# Shaping a minibinder against RNA polymerase subunit alpha

The site on RNA polymerase subunit alpha from Planctomycetia posed a mixed chemical problem: a helical binder had to cover aromatic and aliphatic side chains while accommodating charged residues and exposed backbone.

Target sequence: MSRTRVPLPKADLRRKRFAEVLDLPVAQLNLPVRTVNFLEDDGVLVVKDLLNCTRERLLGIPNFGEKALEQVFQALHDVGLACTIQEGGQGRWTYVGDV

Starting 94-residue binder: SDEKIADEGLNLIMVNVMMLIDAYKKGEKSKKEISAMGMNIADNIAQLIRMAKKKGLLSKDFKAEIKELIEETLEVVKNDKKVAKKLRKLLKID

Structure prediction before any mutation:
Amino acid sequence: MSRTRVPLPKADLRRKRFAEVLDLPVAQLNLPVRTVNFLEDDGVLVVKDLLNCTRERLLGIPNFGEKALEQVFQALHDVGLACTIQEGGQGRWTYVGDV
Amino acid sequence: SDEKIADEGLNLIMVNVMMLIDAYKKGEKSKKEISAMGMNIADNIAQLIRMAKKKGLLSKDFKAEIKELIEETLEVVKNDKKVAKKLRKLLKID
Repeated sequence: MSRTRVPLPKADLRRKRFAEVLDLPVAQLNLPVRTVNFLEDDGVLVVKDLLNCTRERLLGIPNFGEKALEQVFQALHDVGLACTIQEGGQGRWTYVGDV
Repeated sequence: SDEKIADEGLNLIMVNVMMLIDAYKKGEKSKKEISAMGMNIADNIAQLIRMAKKKGLLSKDFKAEIKELIEETLEVVKNDKKVAKKLRKLLKID
């Protein structure tokens, strides 16, 4: 709704950047071709799809194991998303902090 | 660095809020799924605030950005009393 917004240039740039990141094909991430193929064959085509996946779904993809998952963590970090999927967190993507 | 880690935390929360809003507008997810997304956002905000407070990174601009993200999330999940209560507590950061 109409709200007078104090200028937050970082927040505006963040929103624009990550709207674009959500639409990136997984093939454009820094991932091995075989990991991209595993994801695409399971219908995970863009970053948004990937971030909607649970840990259980990803590890349920044939031949997609903990190594492939770690590759995904690194690839997301390379585009500015320091996140992981932890056990016991309902399998959803969570912030990786120093906490 | 701690500032980079905090900034990357804001990135993830921003993305999750955008995905929540999009899912809500498109009607793609059940009420339970929307509530689960909202709770995940609240948990991540709480973690980020704890880290930022511990490291002295809870600046005025950082708090403003977090509060905006909380408010956007509340617009979607205000009818879930448990999630809304947690988010409202987080709005009172100082």

All structures and outcomes here reflect computed predictions of the interface, not laboratory measurements. A script chose each substitution and applied it to the current lead, the best design so far.

## Round 1: M51F

Binder M51, in helix 2, grazed target Y95, D98 and V99. The predicted outcome was essentially no change in affinity. The phenylalanine rested against D98, a charged loop residue that presumably offered an aromatic ring little.

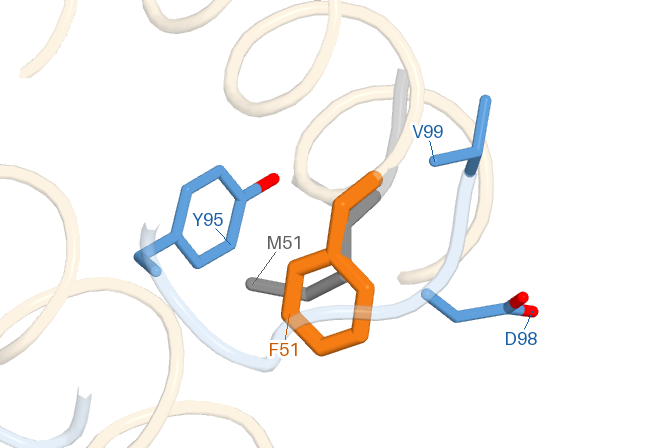
M51F near target Y95, D98 and V99, with the old side chain gray, the new one orange and target residues blue. Here and below, any dashes link polar atoms that lie close in one sampled model; the text counts only contacts that most of the models share.

## Round 2: D61E

D61, in binder helix 3, had no persistent target contact. The computed verdict on D61E was an equivalent binder. The longer acid only brushed target K10, apparently too little to matter.

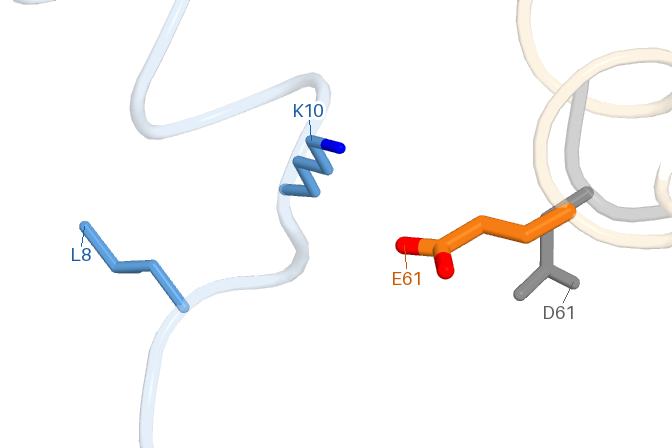
D61E with target L8 and K10.

## Round 3: N40D

N40, in binder helix 2, lay against target R92. Were the binder to take on N40D, binding would be expected to stay about the same. Despite its complementary charge, the aspartate scarcely reached R92. Elsewhere, binder V15 gained target L81, while binder L48 lost target Y95.

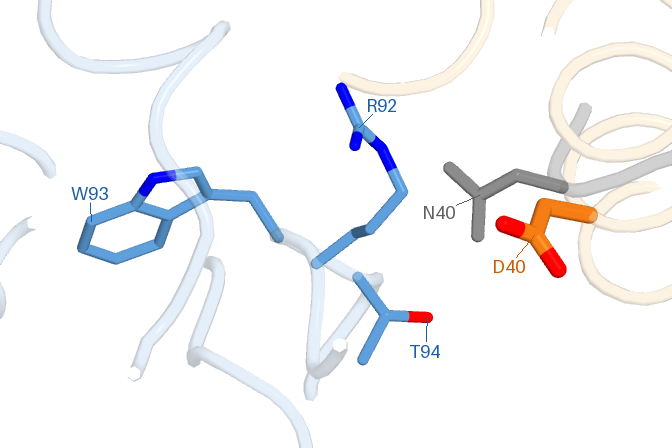
N40D with target R92, W93 and T94.

## Round 4: E71D

E71, in binder helix 3, made no steady contact with the target. Carrying E71D, the binder was predicted to be no different from the current lead. The shorter acid kept the charge and likewise stayed clear of the interface.

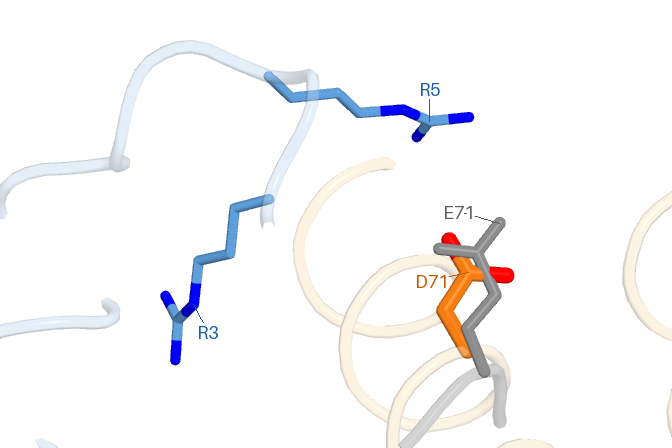
E71D with target R3 and R5.

## Round 5: N11K

N11, in binder helix 1, lay against target F18 and hydrogen-bonded to target R14 and the G80 backbone. Bearing N11K, the binder was predicted to bind far less strongly. No reliable bound arrangement emerged. Lysine probably could not reproduce the compact amide's hydrogen bonds, and it would bring positive charge toward R14.

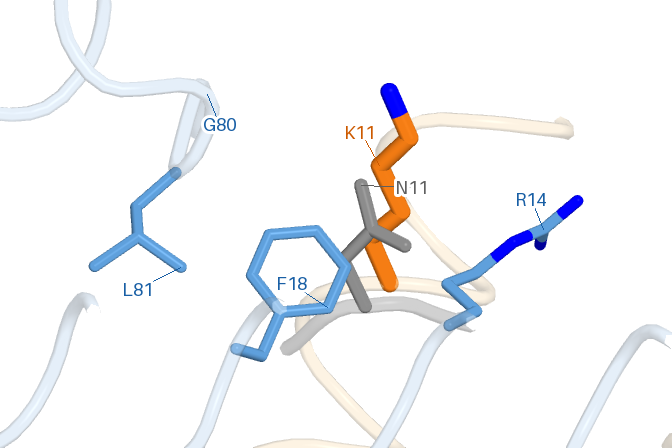
N11K with target R14, F18, G80 and L81.

## Round 6: N11F

The same binder asparagine, bridging target R14 and G80 beside F18, became phenylalanine. This variant's modelled grip was far looser than the current lead's. Again, its placement was uncertain. Although a ring might have suited F18, it could not replace the hydrogen bonds and may have been too bulky.

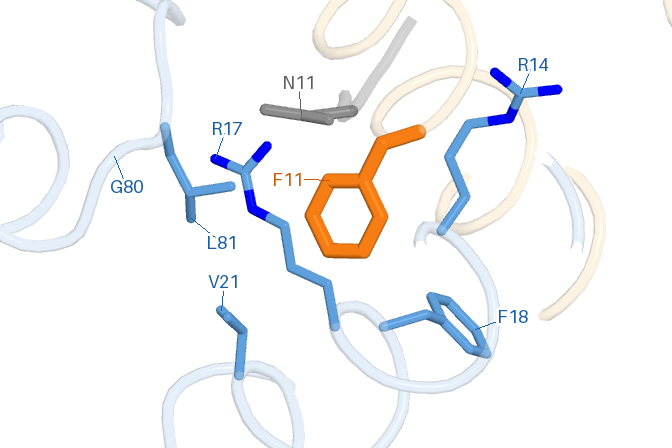
N11F with target R14, F18, G80 and neighbors.

## Round 7: M18G

M18, in binder helix 1, covered target F18, A19 and L22. The predicted outcome of M18G was a loss of affinity. Glycine made no lasting contact, and gains elsewhere, including a salt bridge from binder E68 to target R15, did not compensate. The likely cost was an uncovered hydrophobic patch, perhaps with a less stable helix.

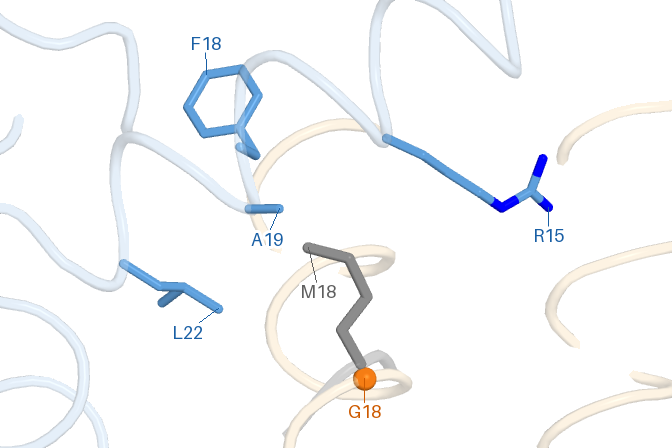
M18G with target R15, F18, A19 and L22.

## Round 8: E33Q

E33, in binder helix 2, only skimmed target R92. The variant was modelled as an equivalent binder. Glutamine lost even that touch, suggesting that the acid had contributed little.

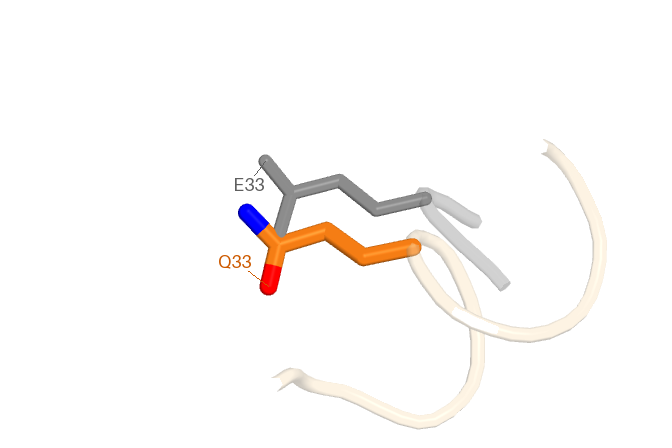
E33Q, with no target residue close enough to draw.

## Round 9: N44Y

N44, in binder helix 2, sat against target T94 and Y95 and hydrogen-bonded to the Y95 backbone. With N44Y, the expected result was little change in binding. Tyrosine kept the T94 contact and bonded to the target's W93 backbone instead, plausibly an even trade along the strand.

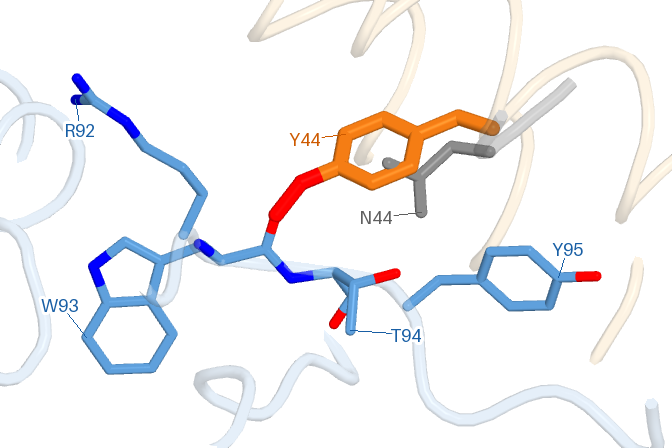
N44Y with target R92, W93, T94 and Y95.

## Round 10: A36G

A36, in binder helix 2, was marginally in contact with target R92. Carrying A36G, the binder was predicted to match the current lead. Glycine remained just as marginal, so the methyl group seemed dispensable.

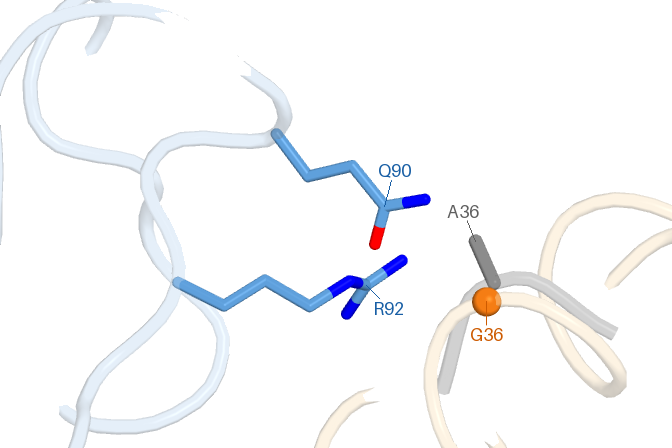
A36G with target Q90 and R92.

## Round 11: K55L

K55, in binder helix 2, leaned on target D98 and formed a salt bridge with it. Bearing K55L, the binder bound with about the same predicted strength. Leucine lost touch with the target, while binder V15 picked up target L81. The peripheral salt bridge was probably worth little, as is common where water competes.

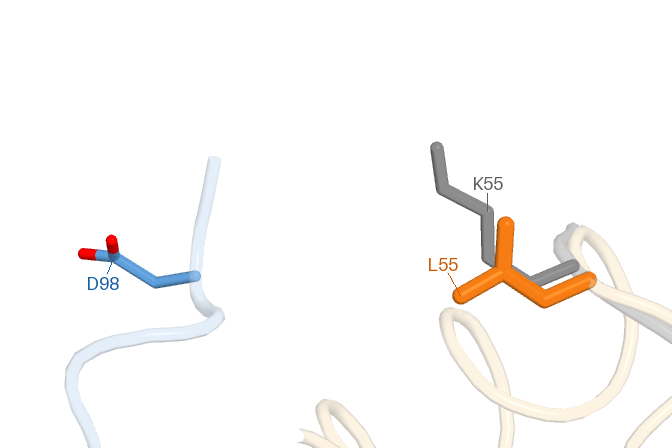
K55L with target D98.

## Round 12: L12F

L12, in binder helix 1, nestled against the target's strand residues C83, T94 and Y95. The L12F variant's predicted grip was tighter than before. Phenylalanine kept those partners and reached target W93, while binder M19 gained contact with target K48. The larger, flat side chain probably covered the strand surface more completely. L12F was carried forward as the current lead.

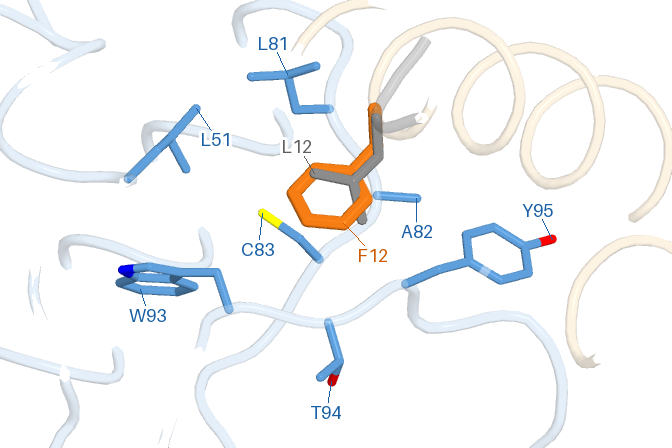
L12F with target C83, W93, T94, Y95 and neighbors.

## Round 13: E68M

E68, in binder helix 3, lightly touched target A11 and R15. The predicted outcome on the L12F background was no appreciable change in affinity. Methionine settled against target L8 and A11, and binder M14 and E65 gained packing. However, binder M18 lost target F18 and binder M19 lost target K48, so the changes may have cancelled.

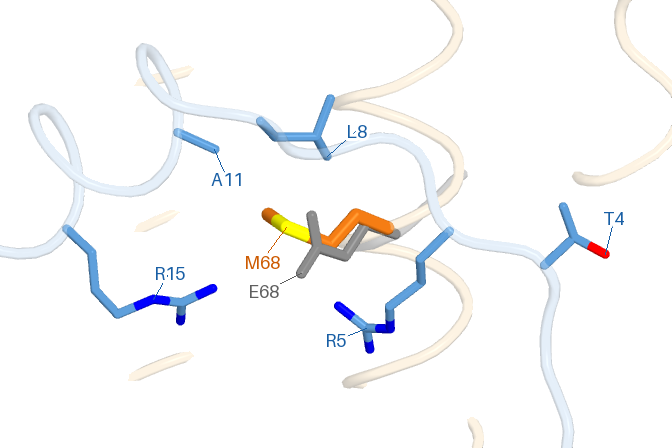
E68M with target L8, A11, R15 and neighbors.

## Round 14: E8A

In the current lead, E8 of binder helix 1 pressed against target loop residues G80 and A82. The computed verdict on E8A was a comparable binder. Alanine still touched A82, and a backbone-to-backbone hydrogen bond formed between them, while binder M19 lost target K48. The acidic side chain appeared unnecessary.

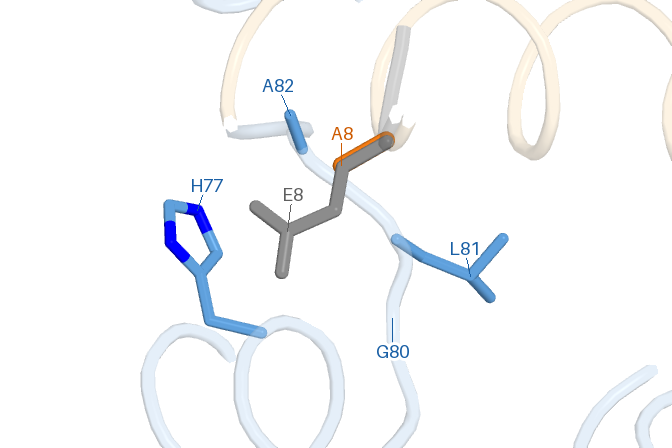
E8A with target H77, G80, L81 and A82.

## Round 15: N11Q

Binder N11, hydrogen-bonded to target R14 and the G80 backbone, was lengthened by one methylene. With N11Q, the predicted result was a large loss of binding. Glutamine lay against target R14 and F18 but made neither hydrogen bond. Binder D7 lost its backbone hydrogen bond to R14, binder L10 lost its packing there, and binder E65 left target A11. Since even another amide fared as poorly as lysine and phenylalanine, asparagine's exact reach seemed to matter.

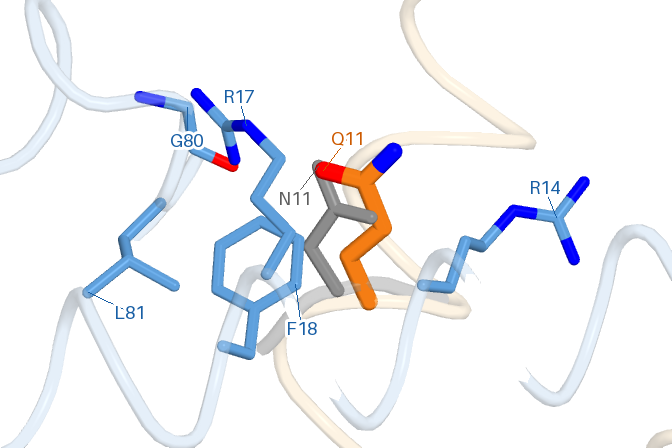
N11Q with target R14, F18, G80 and neighbors.

## Round 16: E8G

Binder E8, still lying against target G80 and A82, became glycine. Carrying E8G, the design was predicted to be a stronger binder than the current lead. G8 made a backbone-to-backbone hydrogen bond with A82, although binder D7 lost its backbone bond to target R14 and binder N44 its packing on target T94. Alanine had made the same A82 bond without benefit, so the contacts alone did not explain the gain. Possibly, removing even the methyl let the helix sit more comfortably against the loop. E8G was kept.

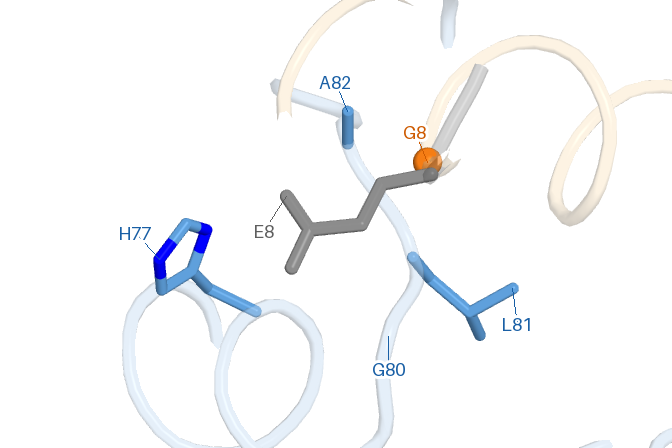
E8G with target H77, G80, L81 and A82.

## The resulting design

The best design overall was E8G + L12F. It had a confidently modelled interface and was predicted to bind far better than the starting design.

Final sequence: SDEKIADGGLNFIMVNVMMLIDAYKKGEKSKKEISAMGMNIADNIAQLIRMAKKKGLLSKDFKAEIKELIEETLEVVKNDKKVAKKLRKLLKID

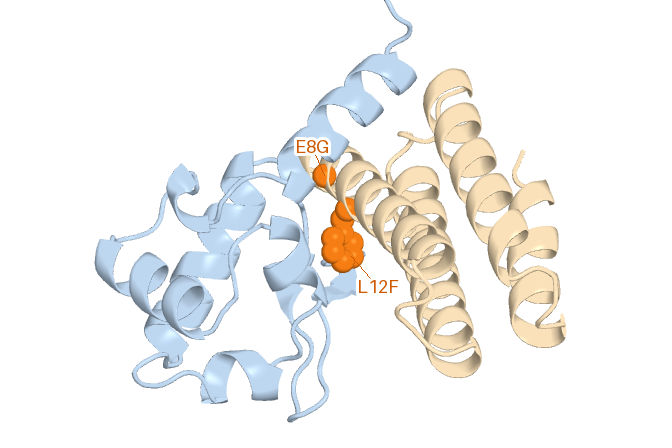
The final complex, with the target pale blue, the binder pale orange and the substituted positions shown as orange spheres.

## What this target wants from a binder

The predictions favored an interface carried by binder helix 1. They preferred glycine at position 8, against the target's A82 backbone; asparagine at 11, bridging target R14 and G80; and phenylalanine over leucine at 12, covering target C83, W93, T94 and Y95. Position 18 called for a hydrophobic side chain such as methionine over target F18, A19 and L22. Binder V15 and M19 extended that nonpolar face, though neither was varied.

Around this core, binder D7, E65, E68 and E72 paired with target R14 and R15, and binder D22 with target K48. Of these, only E68 was tested, and it was replaceable. Substitutions in helices 2 and 3 made little predicted difference, even when they added contacts. The changes to avoid, according to the predictions, were longer or bulkier residues at binder position 11 and removal of the side chain at 18.